Substitutions in a minibinder directed at a cupin type-2 domain

The target was a cupin type-2 domain-containing protein from Alphaproteobacteria. Its binding site centred on a long loop bearing hydrophobic and aromatic side chains, with charged residues nearby.

Target sequence: MSVTIEKHYFTGNGRVPNSRLPLLIYRQALRGPEKVVEDALRLNRWVPSWYSGEGMWPHHHFHSEAHEIIMVTAGTHKGKFGGHDGREATLHAGDVIVIPAGVGHMGRGISDDLKVTGGFPLSNGIVDFRYGLPDEYDDCARRAAEVPLESFDPFFGLGGPLAQIWADADRGVRRPEPEQYDPALMTYLAA

Starting binder (63 residues): MRDYEIITAEFLYSELDTVARALMDFLKDNGYLVISQPVDPDPDDDDDDVRDDRYRITAFRID

Here is the predicted structure of the unmutated complex.
């Protein structure tokens, strides 16, 4: 029962900057009680910060200074990513999405029983809600590109998959194929 | 789980990168998580009109 990490790369479109860093979807990464998962995320320097039954804001937006993690703890959530002409994805309970600074996102649908937990890296900047105005595009793109890479993967710890994938992307190396990881190596499951 | 102090202020969207920036940077530099988000966003808004939208700055510390 591996954890699959999907990588989705988006380019800027003159309104939404997106990022050289891929958006990551961890399929079935949540294992065990919510408190245990959240405590482990904090040790990996990702801080749970908000809770919702309504999911992502249903207007397309991005954060120009902040990476974000969203965990679906119950139900199903549909979102659109990467701008107006971007891609839809559906997240089920146990799935997690990491949204790099600058990457557009919006809620597109929820199940009646949806529960999500959202959070940010400890090193995060200001969490701004940007609409994607053309005259702010260059400044937002610059700020998003300047947000530091993360050394800690939220589930696999220091030097884990997120850190490696984002470091590769920062050097112009893309890894578009889904990759599978052993859940026994997740920090909260490791003995 | 959460012991934090909440500080709020409101500015126009057009002020977030100018007048309000110093406050937000000060709070971030002093250990606050800082969020700036629209107050009462219009779900039908096209993005061209948002300059006079009110934004709430919320800052809190997580212990």

All structures and binding outcomes described here were computed, not measured. Initially, the binder's second strand paired with the backbone of target V127 and F129, its helix lay against target G125 and I126, and its loops reached target W57, H59 and R130 to E136. Each mutant was built on, and compared with, the working design, the best obtained up to that point.

(1) Introduced into the starting binder, D25F, S36N and D48E produced no net change in predicted binding. In the helix, F25 packed on target I126, which the aspartate had only grazed. N36 added contact with target D128, but the second strand lost backbone pairing to target F129 and, at binder V34, to target V127. Gains and losses may have cancelled, and the starting binder was retained.

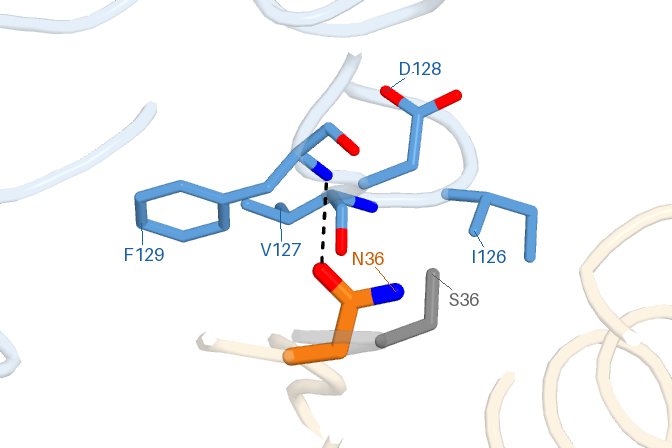
S36N beside target I126 to F129, with the old side chain in gray, the new in orange and target residues in blue. These views use one predicted model apiece and draw its polar contacts as dashes; some don't hold up in repeat predictions, and the text doesn't count them.

(2) D3L and Y55F on the binder raised predicted binding. In the first strand, L3 packed on target V47 and S49, where the aspartate had made no stable contact. In the third, F55 gave up the tyrosine's hydrogen bond to the target F129 backbone but still packed on target F129 and Y131. The added hydrophobic contact was a plausible source of the gain. This mutant became the working design.

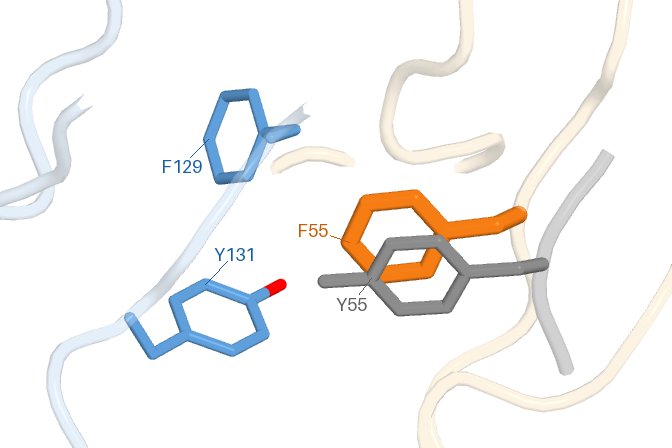
Y55F with target F129 and Y131.

(3) The D17M and R51W substitutions reduced predicted affinity. Both loop positions kept touching the target, M17 at R130 and W51 at L133, but their salt bridges to target R130 and D135 disappeared. Nonpolar packing apparently did not compensate at this charged edge of the site.

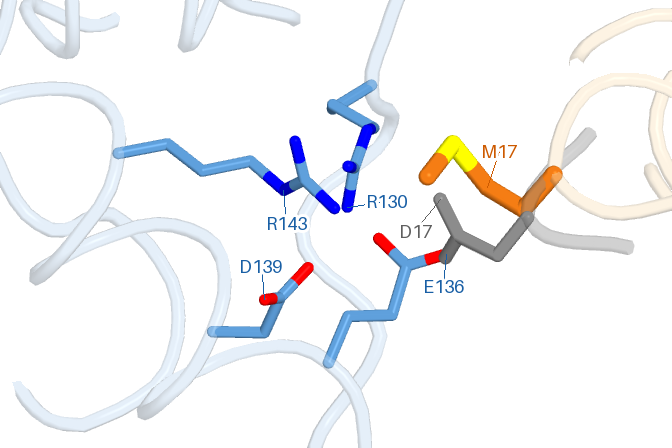
D17M with target R130, E136, D139 and R143.

(4) In the working design, R21W, V34A, S36A and P38H produced a loss in predicted binding. Helix residue W21 packed on target E65 and I126 but forfeited the arginine's salt bridge to E65. In the second strand, A34 lost packing on target I126, and A36 lost a hydrogen bond to target F129. H38 added one to target Y131, evidently without offsetting the other changes.

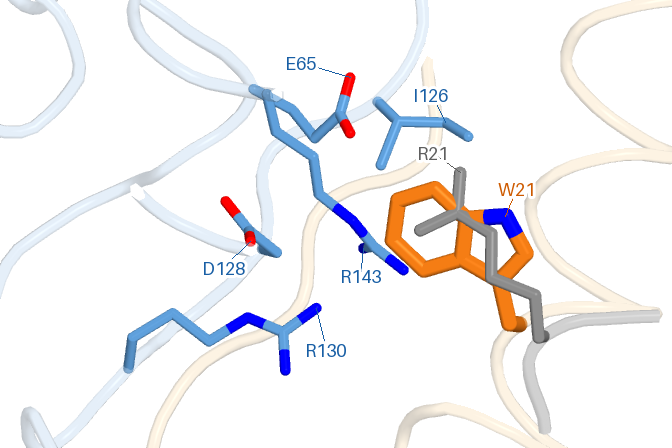
R21W with target E65, I126, R130 and R143.

(5) With V34A, S36F, P38F and R51K on the binder, predicted binding fell sharply. The complex could not be modelled reliably, so no new contacts could be assigned. Two phenylalanines in the strand running along target V127 to F129 may have been too bulky to allow pairing.

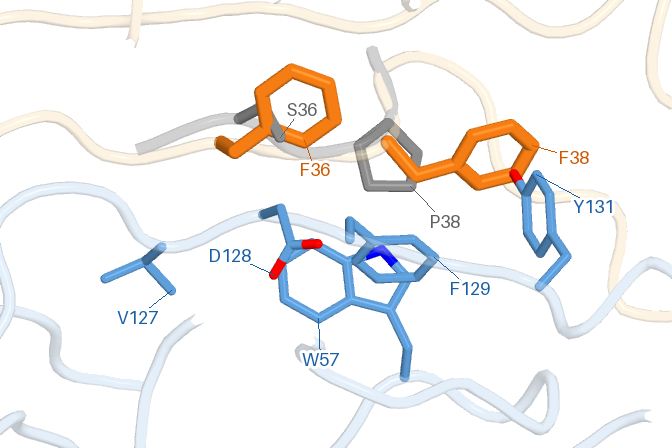
S36F and P38F, superimposed on the earlier design's pose, with target W57, V127, F129 and Y131.

(6) The S36I, D44V, D53Q and R54K substitutions enhanced predicted affinity. I36 retained backbone pairing with target V127 and exchanged a hydrogen bond for packing on target D128 and F129, a suitable role for a β-branched residue in a strand. In the following loop, V44 gained a backbone hydrogen bond to target H59, and binder D47 formed a salt bridge with target R15. Q53 preserved the contacts with target Y131, while K54 made none. All four were carried forward.

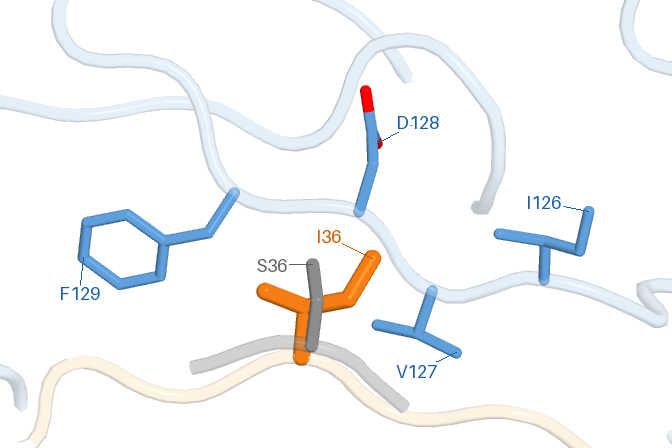
S36I with target I126 to F129.

(7) Introduced together, L16F, I35V and R51K produced a loss in predicted binding. Loop residue F16 packed more closely on target R130, and V35 still met target V127. K51 stayed on target L133 but lacked the arginine's salt bridge to target D135, and binder Q53 lost packing on target Y131. These losses may have contributed.

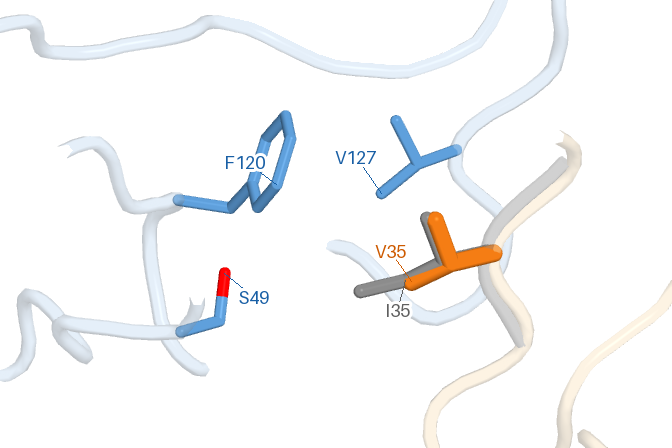
I35V with target S49, F120 and V127.

(8) K28M and V34L on the binder sent predicted binding steeply down. M28 packed on target G125 and I126 as the lysine had. L34, however, lost the backbone hydrogen bonds to target G125 and V127, and neighbouring binder L33 and I35 lost their packing. The longer side chain probably pushed the strand away from the target loop.

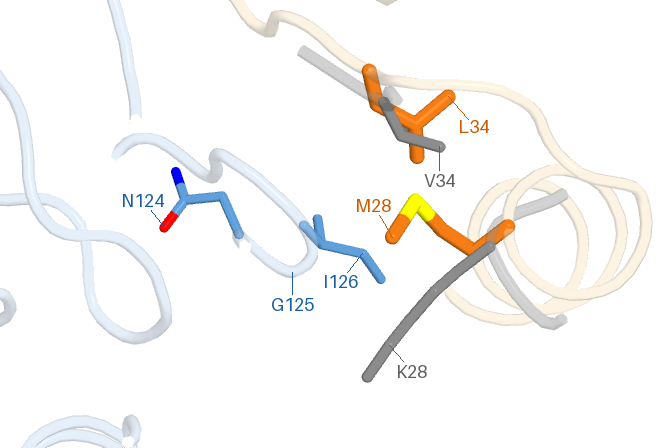
K28M and V34L with target N124, G125 and I126.

(9) The M1N, L3Y, Y13K and P43I substitutions lowered predicted affinity. Y13 had packed on target R130, Y131, L133 and E136. Lysine replaced this broad contact with a salt bridge to target E136, while placing positive charge near target R130. N1 lost contact with target R42 and V47, and I43 with target H59. A new hydrogen bond from Y3 to the target P48 backbone seemed insufficient compensation.

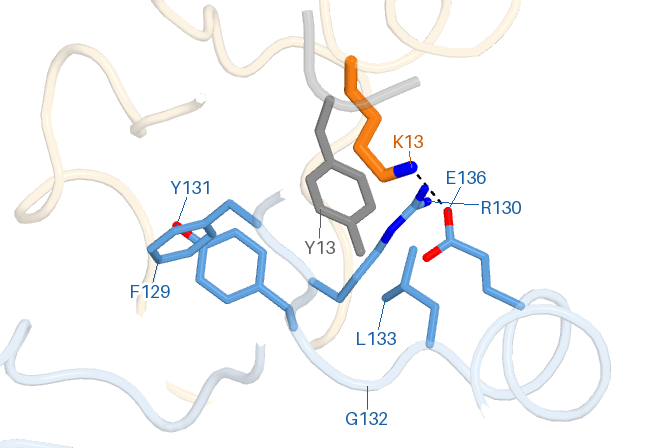
Y13K with target R130, Y131, L133 and E136.

(10) Added to the working design, L3Y, R21Y and L33H produced a decline in predicted binding. Each new side chain made a hydrogen bond, to target P48, E65 and S49, respectively. However, the salt bridge from position 21 to target E65 was lost, and binder V34 no longer paired with target V127. Scattered polar contacts appeared to be a poor exchange for these interactions.

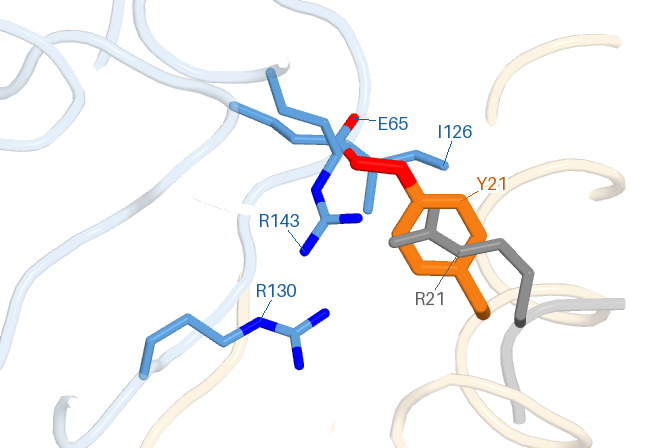
R21Y with target E65, I126, R130 and R143.

(11) With Y13F, P38I, F55L and I62E on the binder, predicted binding dropped markedly. No dependable binding geometry emerged, leaving the cause unresolved. The substitutions removed the position 13 hydroxyl, which could hydrogen-bond to target E136, and altered two residues that had packed on target F129.

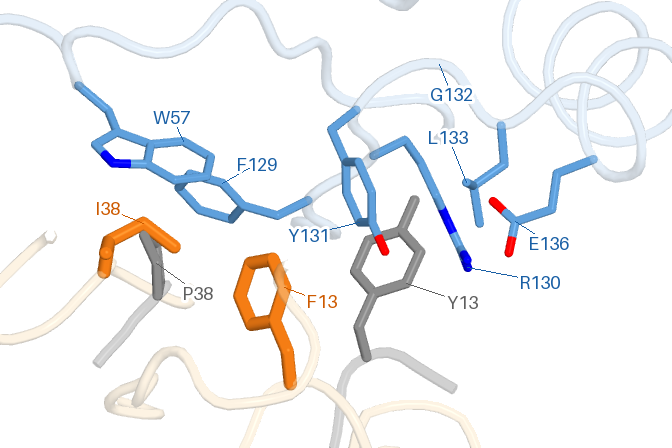
Y13F and P38I with target W57, F129, Y131 and E136.

(12) The I36V, P43A and F55I substitutions enhanced predicted affinity. V36 kept the isoleucine's backbone pairing and packing. A43 only brushed target H59, and I55 gave up the packing on target F129 and Y131. The contacts did not explain the gain, but they showed that an aromatic ring at position 55 was dispensable. This mutant became the working design.

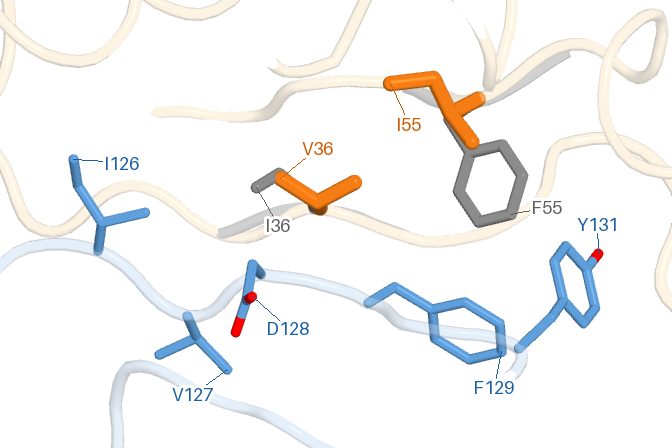
I36V and F55I with target V127, D128, F129 and Y131.

(13) In combination, Y13H, K28E and R51A produced no net change in predicted binding. H13 kept packing on target Y131 and hydrogen-bonded to the target F129 backbone, while E28 packed on target G125 and I126 despite the charge reversal. A51 lost contact with target L133 and D135, so that salt bridge was not essential here. New contacts from binder P41 to target P58 and H59 may have balanced the losses. The mutant was not adopted.

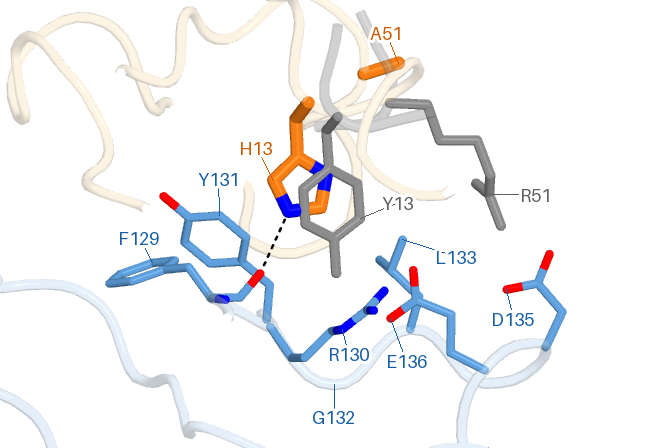
Y13H and R51A with target F129, Y131, L133, D135 and E136.

(14) V34A, D45P and F60Y on the binder brought predicted binding up. P45 packed on target H59 and Y131, where the aspartate had made no lasting contact, and may have stiffened its loop. Binder P41 and V50 also gained contacts. A34 lost packing on target I126 but kept its backbone pairing, and Y60 had no stable target contact. V34A had also appeared in mutants 4 and 5, suggesting that it was tolerated rather than decisive. All three were carried forward.

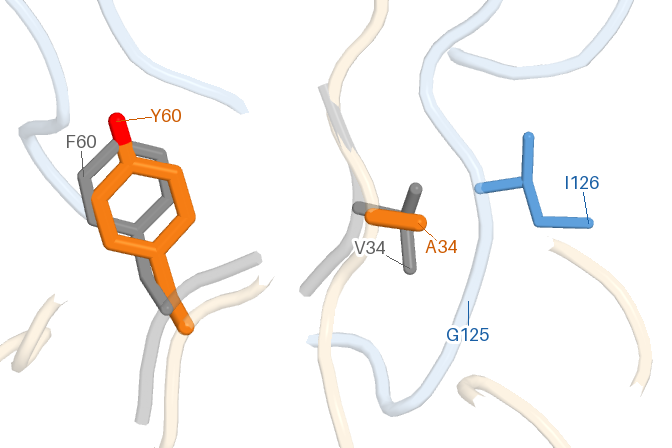
V34A and F60Y with target G125 and I126.

(15) The L16Q, Y32H, P41Y and A43S substitutions reduced predicted affinity. Y41 still packed on target W57 but lost target P58, and the backbone hydrogen bonds from positions 41 and 43 to target H59 disappeared. Binder P45 also left H59. This loosening of the loop probably outweighed a new hydrogen bond from Q16 to target F129. Position 32 remained peripheral.

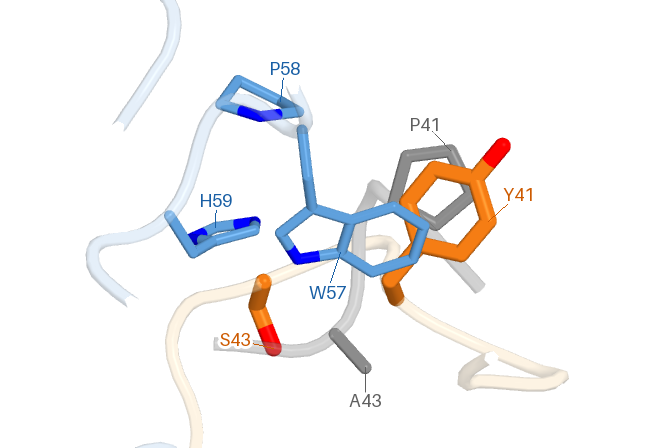
P41Y and A43S with target W57, P58 and H59.

(16) Introduced into the working design, A22P, Y32K and D42N produced a loss in predicted binding. None of these positions made appreciable target contact before or after, although binder P41 and P45 lost packing on target P58 and H59. The effect was probably indirect, perhaps because proline at position 22 disturbed the helix.

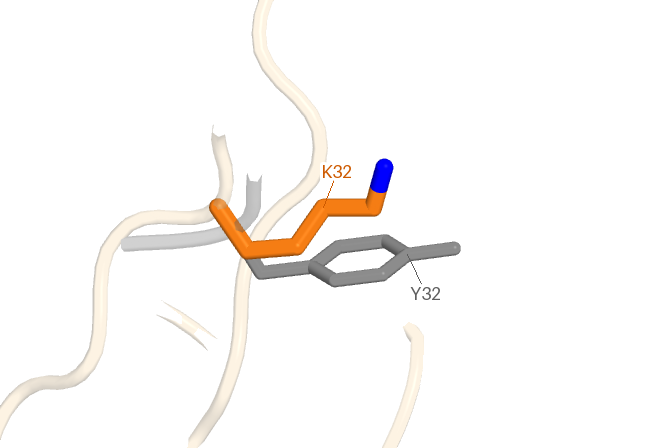
Y32K, with no target residue near enough to be drawn.

(17) With Y13W, K28R, P41D and I62V on the binder, predicted binding went down. W13 retained much of the tyrosine's packing but lost the hydrogen bond to target E136. D41 scarcely reached target W57 and lost target P58 and H59, consistent with a need for proline there. V62 drew back from target L122, while R28 packed as the lysine had.

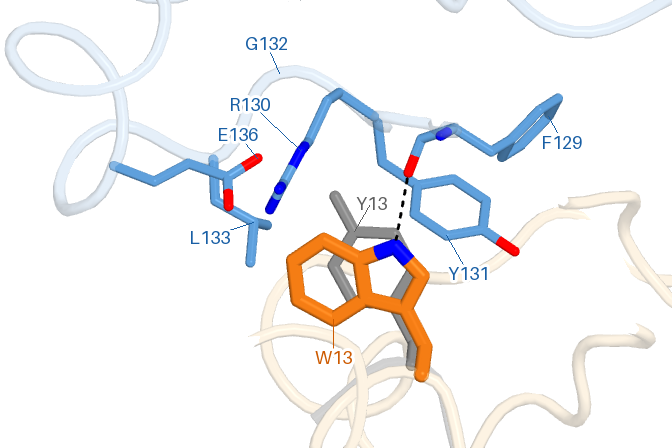
Y13W with target F129, Y131, L133 and E136.

The best design overall was mutant 14, which was predicted to bind far better than the starting binder and had a confidently modelled interface. It carried D3L, V34A, S36V, P43A, D44V, D45P, D53Q, R54K, Y55I and F60Y.

Final sequence: MRLYEIITAEFLYSELDTVARALMDFLKDNGYLAIVQPVDPDAVPDDDDVRDQKIRITAYRID

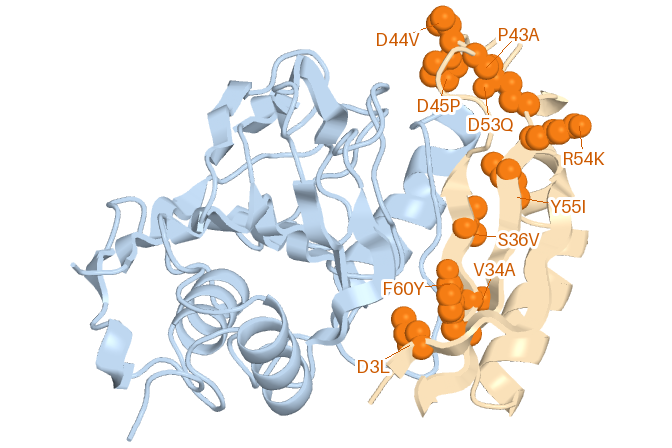
The final complex, with the target in pale blue, the binder in pale orange and side chains differing from the start as orange spheres.

Because substitutions were made in groups, individual preferences remained inferences. The predictions favored a binder strand paired with the backbone of target G125 and V127, with alanine or valine at position 34 and valine or isoleucine at 36. They also favored prolines at 38, 41 and 45 against target W57, P58, H59, F129 and Y131, and leucine at 3 against target V47 and S49. Tyrosine at 13 gave broad contact across target R130 to E136, although histidine was tolerated. At the edges, the predictions favored keeping D17 opposite target R130 and R21 opposite target E65, whereas the salt bridges from binder D47 and R51 could be spared in one combination. They weighed against bulky residues in the pairing strand, aromatics replacing salt-bridging side chains, removal of P38 or P41, and proline within the helix.